Mutating a minibinder against a DUF2642 protein from Thermoanaerobacterium

Our target is a DUF2642 domain-containing protein from Thermoanaerobacterium, or possibly one domain of it. The site combines a leucine-rich helix near the N terminus with a strand near the C terminus.

Target sequence: MEKLEDFLSQLLLALLLSYIEENSKKGKYKYDCCLEDEFNRLKNQYIKIYTQSNVIEGTVSEIGSDFIKIDCKKTNASYIVPKSSIYVIEKGVNRYEVS

Starting binder, 87 residues: SNSLRYMSRRIFVFLLTRAAERQGETLSPEEMRDAYELFMRIMAGEVEDEEELEALREQVEGMSPREMADAFLRFIIRIVRRRRAAQ

Computed backbone of the complex, before any changes:
Amino acid sequence: MEKLEDFLSQLLLALLLSYIEENSKKGKYKYDCCLEDEFNRLKNQYIKIYTQSNVIEGTVSEIGSDFIKIDCKKTNASYIVPKSSIYVIEKGVNRYEVS
Amino acid sequence: SNSLRYMSRRIFVFLLTRAAERQGETLSPEEMRDAYELFMRIMAGEVEDEEELEALREQVEGMSPREMADAFLRFIIRIVRRRRAAQ
Repeated sequence: MEKLEDFLSQLLLALLLSYIEENSKKGKYKYDCCLEDEFNRLKNQYIKIYTQSNVIEGTVSEIGSDFIKIDCKKTNASYIVPKSSIYVIEKGVNRYEVS
Repeated sequence: SNSLRYMSRRIFVFLLTRAAERQGETLSPEEMRDAYELFMRIMAGEVEDEEELEALREQVEGMSPREMADAFLRFIIRIVRRRRAAQ
């Protein structure tokens, strides 16, 4: 089960990287406007987002026109993430700790 | 509890169409819809073809991200066409 979840995330990341590579030859990719409705539903949700360079996990505290703000308790920091930098959103992320 | 994985239909269909083109294939609008639905079900962990997905995992071990994406998209196309042929 853990290996399946890791594999599915790996597949999604591979698709994302493939998209970036293919799109770079045609110029900038465009923000998907249908995703805007999904962003508006994320307020106060605990999510995990994937950008080109990092993974940010936390609670969405603010949704602006071109950004979202994520409060991360692990780092005790807030991150302002441009919507255009977000390639993948995982919703329903379990904060379960193995201890 | 389960994680949810999301990719927009527009992005997925772009990648799927490119993968099909590399194989000399053209997908119908219905095949594209079925492929996206299958992709989303797989990402949600609702997998009916567990043995084939496990075989895919073994197949792509060590591959670059591009190669892995291509193999996965071809896997989806194969499943969609097999299911439609069985109807």

Every structure here is computed, and every effect on binding is a judgement of a modelled interface rather than a measurement.

At the start, binder M43, F72 and L73 lie against the leucines of the target helix, while binder R18, R22 and R66 form salt bridges with its glutamates. A short binder strand makes a backbone hydrogen bond to target K91. Mutations are always in the binder, and each mutant is built from and compared with the best design so far, the parent.

How would you characterise the effect of S8T, I11P and P29K on binding?

Prediction: Favourable, binding improves. Binder S8 bonded to target D32, whereas T8 hydrogen bonds to the backbone of target I86 and Y87 and rests against I89. P11 keeps the contact with target Y19 and adds Y87, while position 29 stays out of the interface. Binder Y6 and R9 gain backbone hydrogen bonds to target I89 and E38 respectively. Threonine suits extended backbones and proline suits the start of a helix, so they may help the strands pair, though neither is tested alone. This mutant becomes the parent.

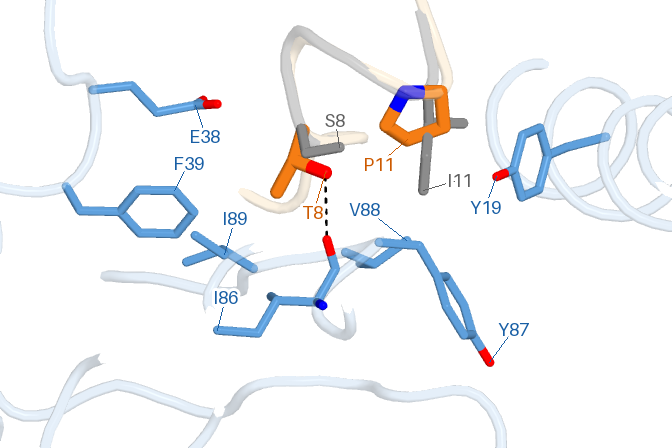
S8T and I11P near target Y19, I86, Y87 and I89, with the old binder laid onto the new pose, old side chains in gray, new ones in orange and target residues in blue. Only one of the repeated predictions is pictured each time, with dashes for its possible hydrogen bonds; the text follows the consensus of the predictions, so the two can differ.

How do R10G and R57E alter the way the binder recognises the target?

Prediction: Recognition is about the same. G10 gives up a salt bridge to target D32. E57 removes a positive charge near target K3 and still touches F7. The loss and the relief may cancel, or both may matter little. We keep the parent.

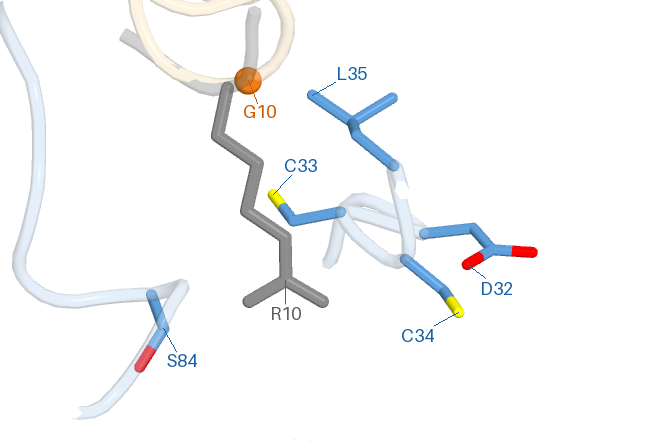
R10G with target D32, C33, C34 and L35.

Does the mutant carrying R5Y, T8H and M43V retain less affinity than the parent?

Prediction: Yes, far less, and it is dropped. It cannot be placed reliably, so we have only the parent's contacts to reason from. There R5 lies against target L12, V88 and E90, T8 bonds to the target strand, and M43 touches target L8. Disturbing any of these could be responsible.

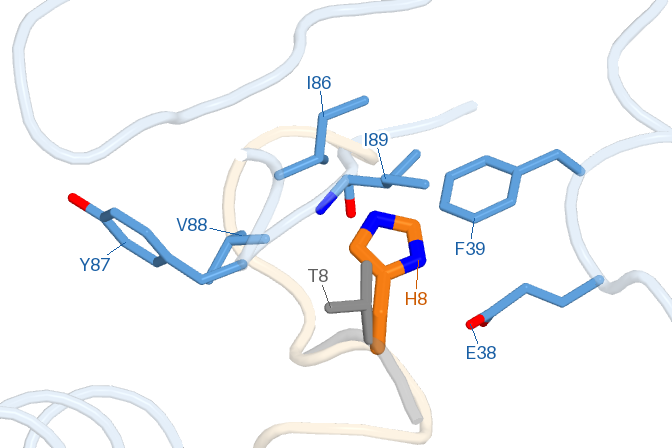
T8H laid onto the parent's pose, beside target I86, Y87 and I89.

If L4W, Y36K and A69M were the only differences from the parent, would binding remain the same?

Prediction: No, it would fall sharply, so the parent stays. In the parent, L4 pairs with the backbone of target K91, Y36 bonds to target E38, and A69 sits against target A14 and L15. Methionine might crowd that last spot, but without a trustworthy structure this is a guess.

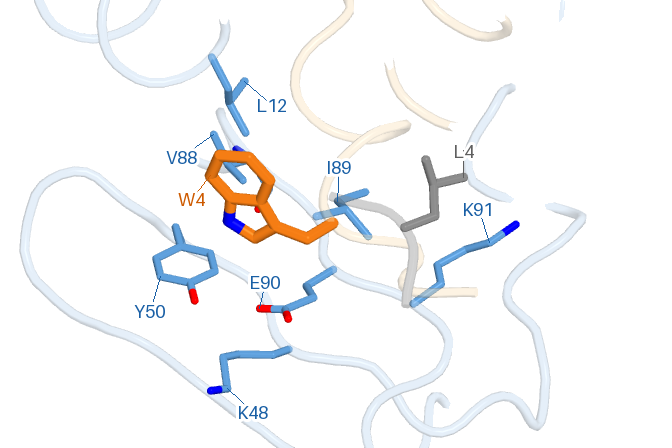
L4W laid onto the parent's pose, near target Y50, E90 and K91.

What effect do N2E and P11F have on binding?

Prediction: Very unfavourable, and we discard both. N2 only grazes target K91 and G92 in the parent, whereas P11 nestles against target Y19 and Y87. That makes the bulky phenylalanine the likelier culprit, although the mutant's binding mode is unresolved.

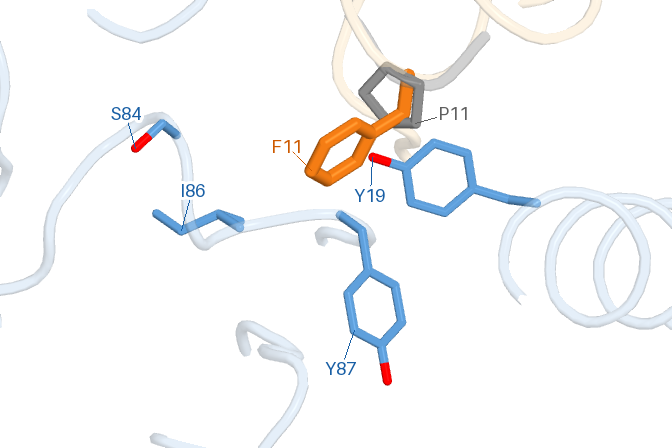
P11F laid onto the parent's pose, beside target Y19 and Y87.

How does Y6M change recognition of the target?

Prediction: Recognition worsens. Y6 pairs with the backbone of target I89 and lies along I89 and K91. M6 still touches I89 but turns to target L35 and E38, and the backbone bond disappears, as does that from binder R9 to target E38. The aromatic residue seems to hold the strand in place better, so Y6 stays.

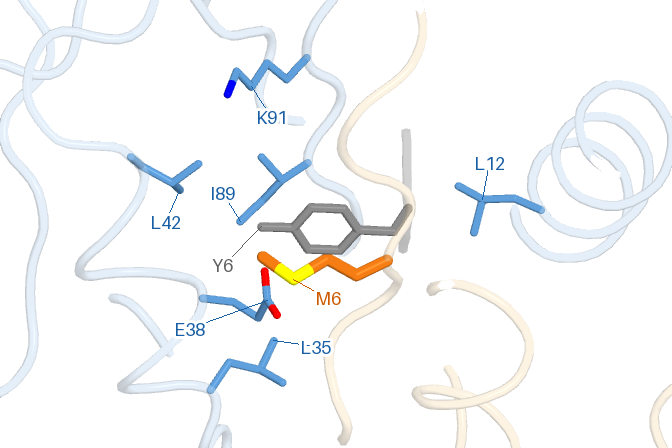
Y6M with target L35, E38, I89 and K91.

With Y6W, T8L and I42F, does the binder hold less affinity than the parent?

Prediction: Yes, much less, and none is kept. No dependable complex emerges. The parent's Y6 and T8 both pair with the target strand, while I42 merely brushes target L8. Enlarging both pairing residues plausibly spoils the fit.

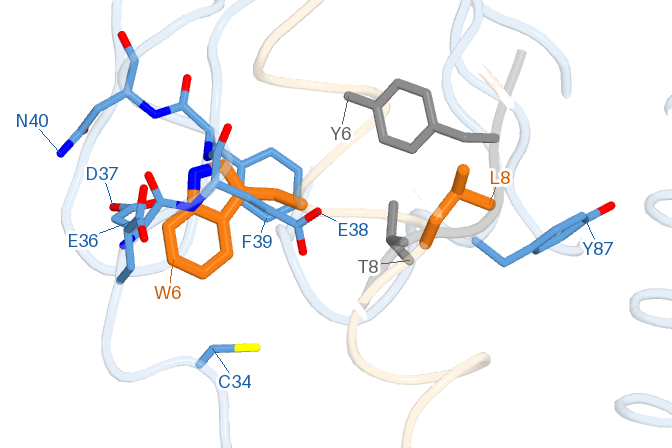
T8L and Y6W laid onto the parent's pose, near target E38, F39 and Y87.

If R18Q were the only difference, would binding remain the same?

Prediction: Yes, about the same. The salt bridge from R18 to target E22 becomes a hydrogen bond from Q18, and binder R22 loses its own bridge to E22. These charge pairs appear dispensable, perhaps because water competes for them. The parent stands.

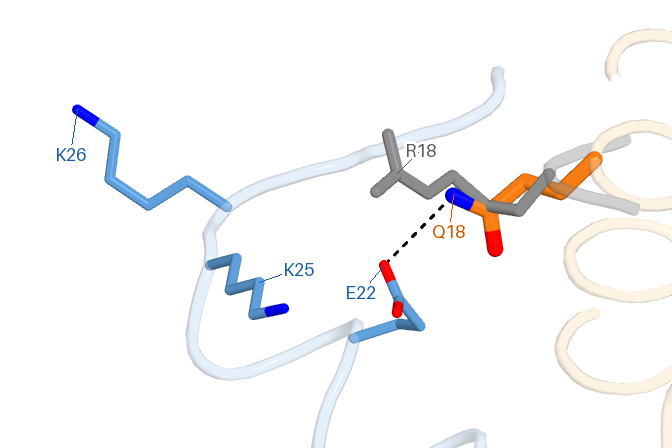
R18Q with target E22, K25 and K26.

How would you describe the effect of P11I with E21A?

Prediction: Unfavourable, binding suffers. I11 keeps proline's contacts with target Y19 and Y87 and adds Y29, while binder position 21 has no stable partner before or after. The binder strand shifts its contacts, with Y6 losing target K91 and M7 losing target L16. Proline's value may therefore lie in shaping the backbone. Neither mutation is kept.

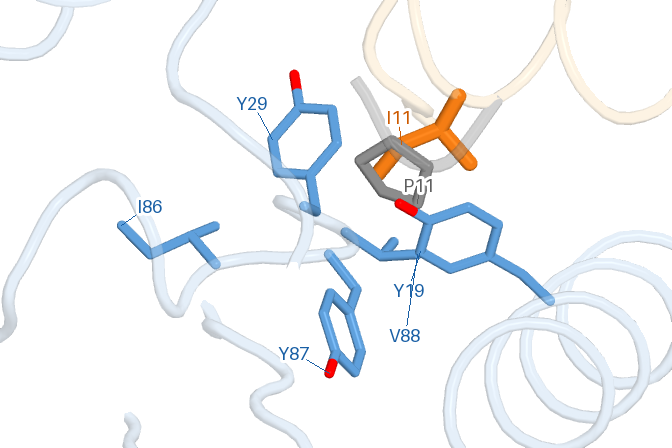
P11I with target Y19, Y29 and Y87.

What do R10Y and F14D do to recognition?

Prediction: It is essentially unchanged. Position 10 trades its salt bridge with target D32 for contact with Y29. D14 still touches target Y19 but loses phenylalanine's reach to E22 and N23, while binder F12 picks up target L15. This stretch seems adaptable, and we continue with the parent.

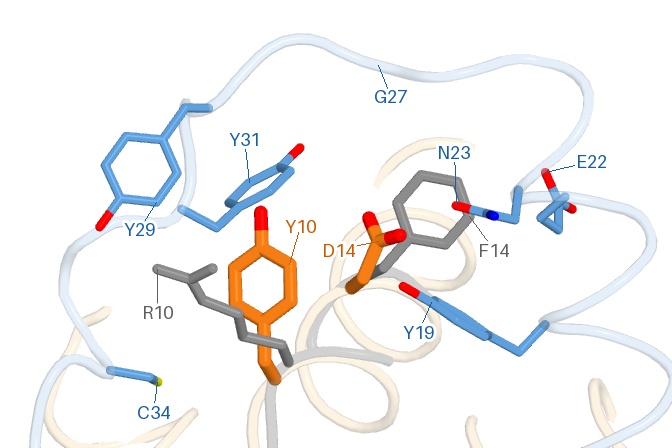
R10Y and F14D with target Y19, E22, N23 and Y29.

Does the mutant with T8L and V13L retain less affinity?

Prediction: Yes, it retains less. Binder L8 reaches target L35, E38 and F39 as well as I86 and I89, but forfeits threonine's hydrogen bonds to I86 and Y87. Position 13 loses a faint contact with target C33, and binder Y36 loses its bond to target E38. Extra packing apparently cannot replace those hydrogen bonds, and the mutant is set aside.

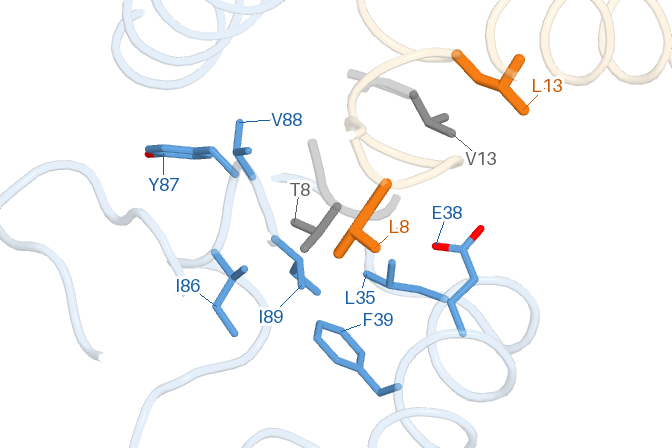
T8L and V13L with target L35, E38, F39 and I86.

Suppose only N2Y, R5E and L15Y differed from the parent: would binding stay the same?

Prediction: No, it would drop steeply, and the parent remains. The mutant finds no convincing placement. In the parent N2 is peripheral, R5 lies against target L12, V88 and E90, and binder L15 fits against target L15, S18 and Y19. Glutamate might repel E90, or tyrosine might crowd the helix.

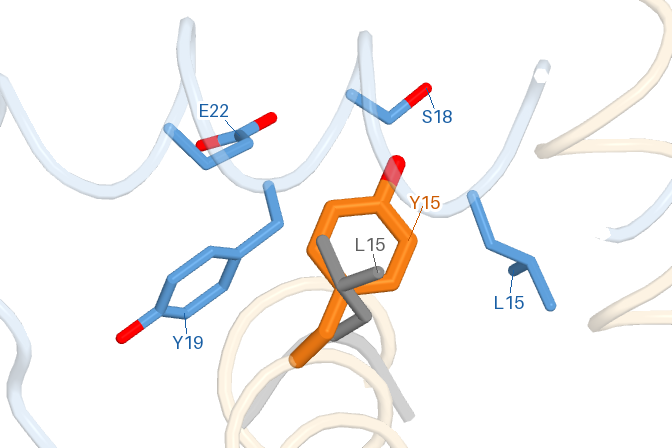
L15Y laid onto the parent's pose, against target L15, S18, Y19 and E22.

What is the effect of R9A on binding?

Prediction: Strongly favourable, binding improves greatly. Both residues bond to target E38 through the backbone, so the direct contact does not explain the gain. Elsewhere, binder R33 and Y36 now reach target L35. Removing a long side chain may let these surfaces close up. This mutant is our new parent.

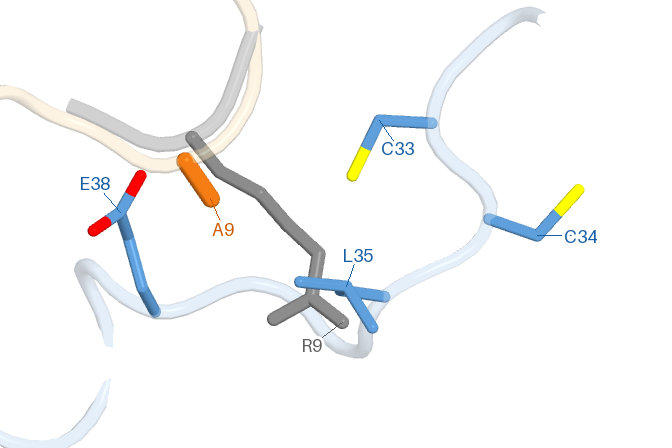
R9A with target C33, C34, L35 and E38.

How do L4Y and M68R alter recognition?

Prediction: Recognition improves. Y4 keeps the backbone bond to target K91 and also lies against that lysine, as aromatic rings often do. R68 exchanges methionine's packing against target Q10, L11 and A14 for a hydrogen bond to Q10, and binder R5 gains target Y50. Either mutation could be responsible, and both pass into the parent.

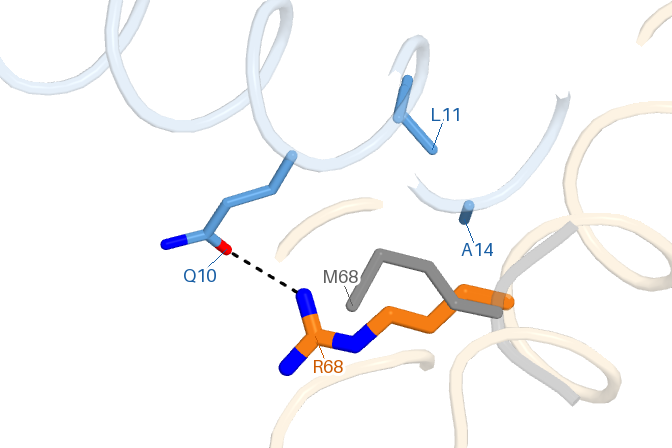
M68R with target Q10, L11 and A14.

Does the R5V mutant retain less affinity than the parent?

Prediction: Yes, it retains less. V5 preserves the contacts with target L12, V88 and E90 but loses arginine's hydrogen bond to target S9 and its contact with Y50. Valine suits strands, yet length and a polar tip seem to count for more here. R5 stays.

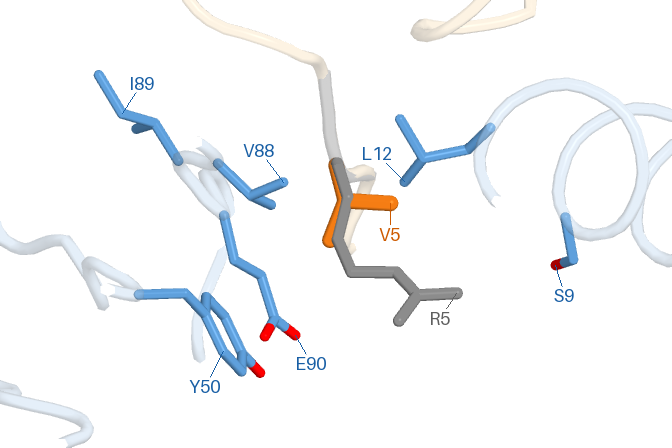
R5V with target S9, L12, Y50, V88 and E90.

If F14V and L15K were the only differences, would binding remain the same?

Prediction: Yes, roughly the same. V14 holds target Y19 but lets go of E22, N23 and Y31. K15 loses leucine's contact with target L15, yet still lies along S18 and Y19, adding a hydrogen bond to S18 and a salt bridge to E22. Polar gains may offset lost packing. The parent is unchanged.

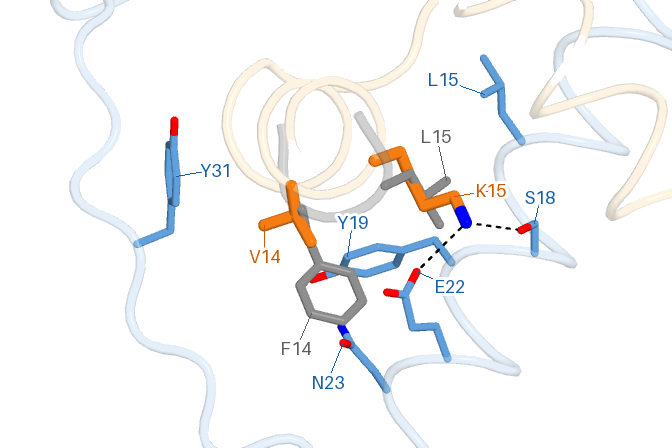
L15K and F14V with target L15, S18, Y19 and E22.

How would you characterise Y4L together with P11I?

Prediction: Very unfavourable, binding suffers badly. Binder L4 keeps the backbone bond to target K91 but no longer packs there, and binder R5 loses target Y50. I11 adds target Y87 to proline's contact with Y19. Both mutants restoring I11 have now fared worse, which suggests proline matters, though each carried another mutation. We keep Y4 and P11.

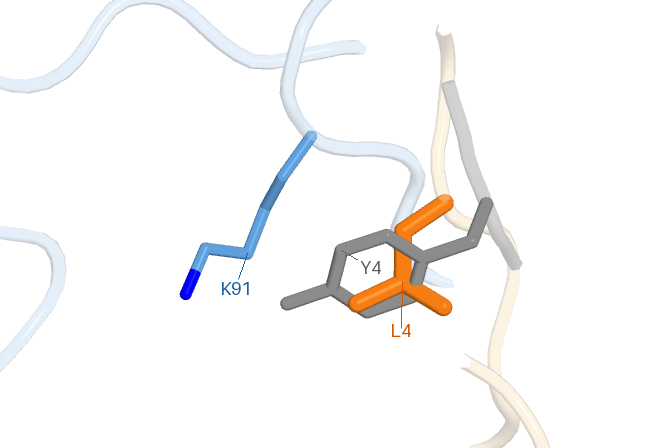
Y4L beside target K91.

How does A69S affect recognition?

Prediction: Recognition is much as before. S69 keeps alanine's contacts with target A14 and L15 and adds a hydrogen bond to S18. That bond may only repay the cost of taking a hydroxyl out of water. We stay with alanine.

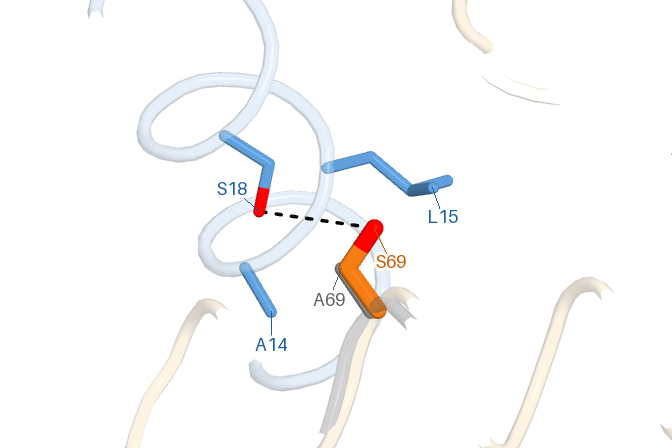
A69S with target A14, L15 and S18.

Do A9S and F14D leave the binder with less affinity than the parent?

Prediction: Yes, less, so neither is adopted. Binder S9 adds a hydrogen bond to target E38 alongside the backbone one. D14 keeps target Y19 and gains Y29 but loses E22, N23 and Y31. Lost aromatic packing could be the cost, but F14D was tolerated with R10Y in an earlier parent, so serine may share the blame.

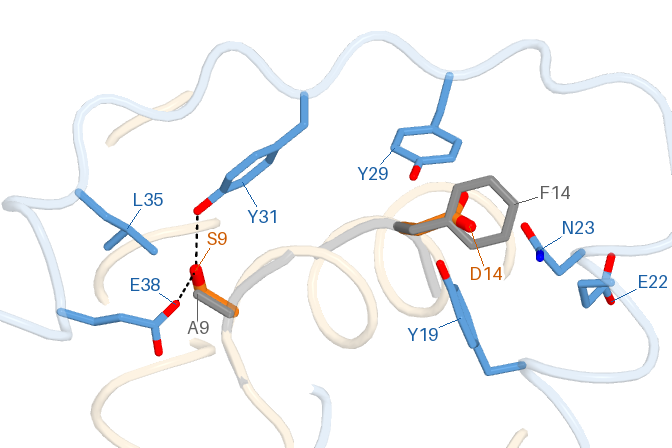
F14D and A9S with target Y19, E22, Y29, Y31 and E38.

The best design overall carries L4Y, S8T, R9A, I11P, P29K and M68R. It is predicted to bind far better than the start, with a confidently modelled interface.

Final sequence: SNSYRYMTARPFVFLLTRAAERQGETLSKEEMRDAYELFMRIMAGEVEDEEELEALREQVEGMSPRERADAFLRFIIRIVRRRRAAQ

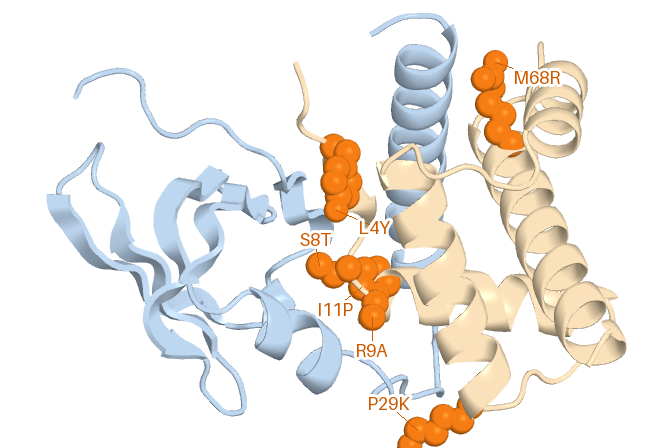
The final complex, with the target in pale blue, the binder in pale orange and side chains that differ from the start as orange spheres.

So what does this target want from a binder? The predictions favour a strand paired with target Y87, I89 and K91, carrying tyrosines at binder positions 4 and 6, a long arginine at 5 and a hydrogen-bonding threonine at 8. Where the following helix begins, they favour alanine at 9, the clearest single gain, and probably proline at 11.

Along the target helix, the modelled interface rests on hydrophobic binder residues: L53 and L56 at target F7, and M7, F39, M43, F72 and L73 at the target's leucines. Binder position 69 accepts a small alanine or serine, and 68 can offer arginine to target Q10. Binder positions 10, 14, 15 and 18 allow some variation, though new polar bonds at 15 and 69 bring no net predicted gain. Above all, the predictions argue against bulky residues at binder positions 8, 9 and 11, and against trading the strand's hydrogen bonds for more hydrophobic contact.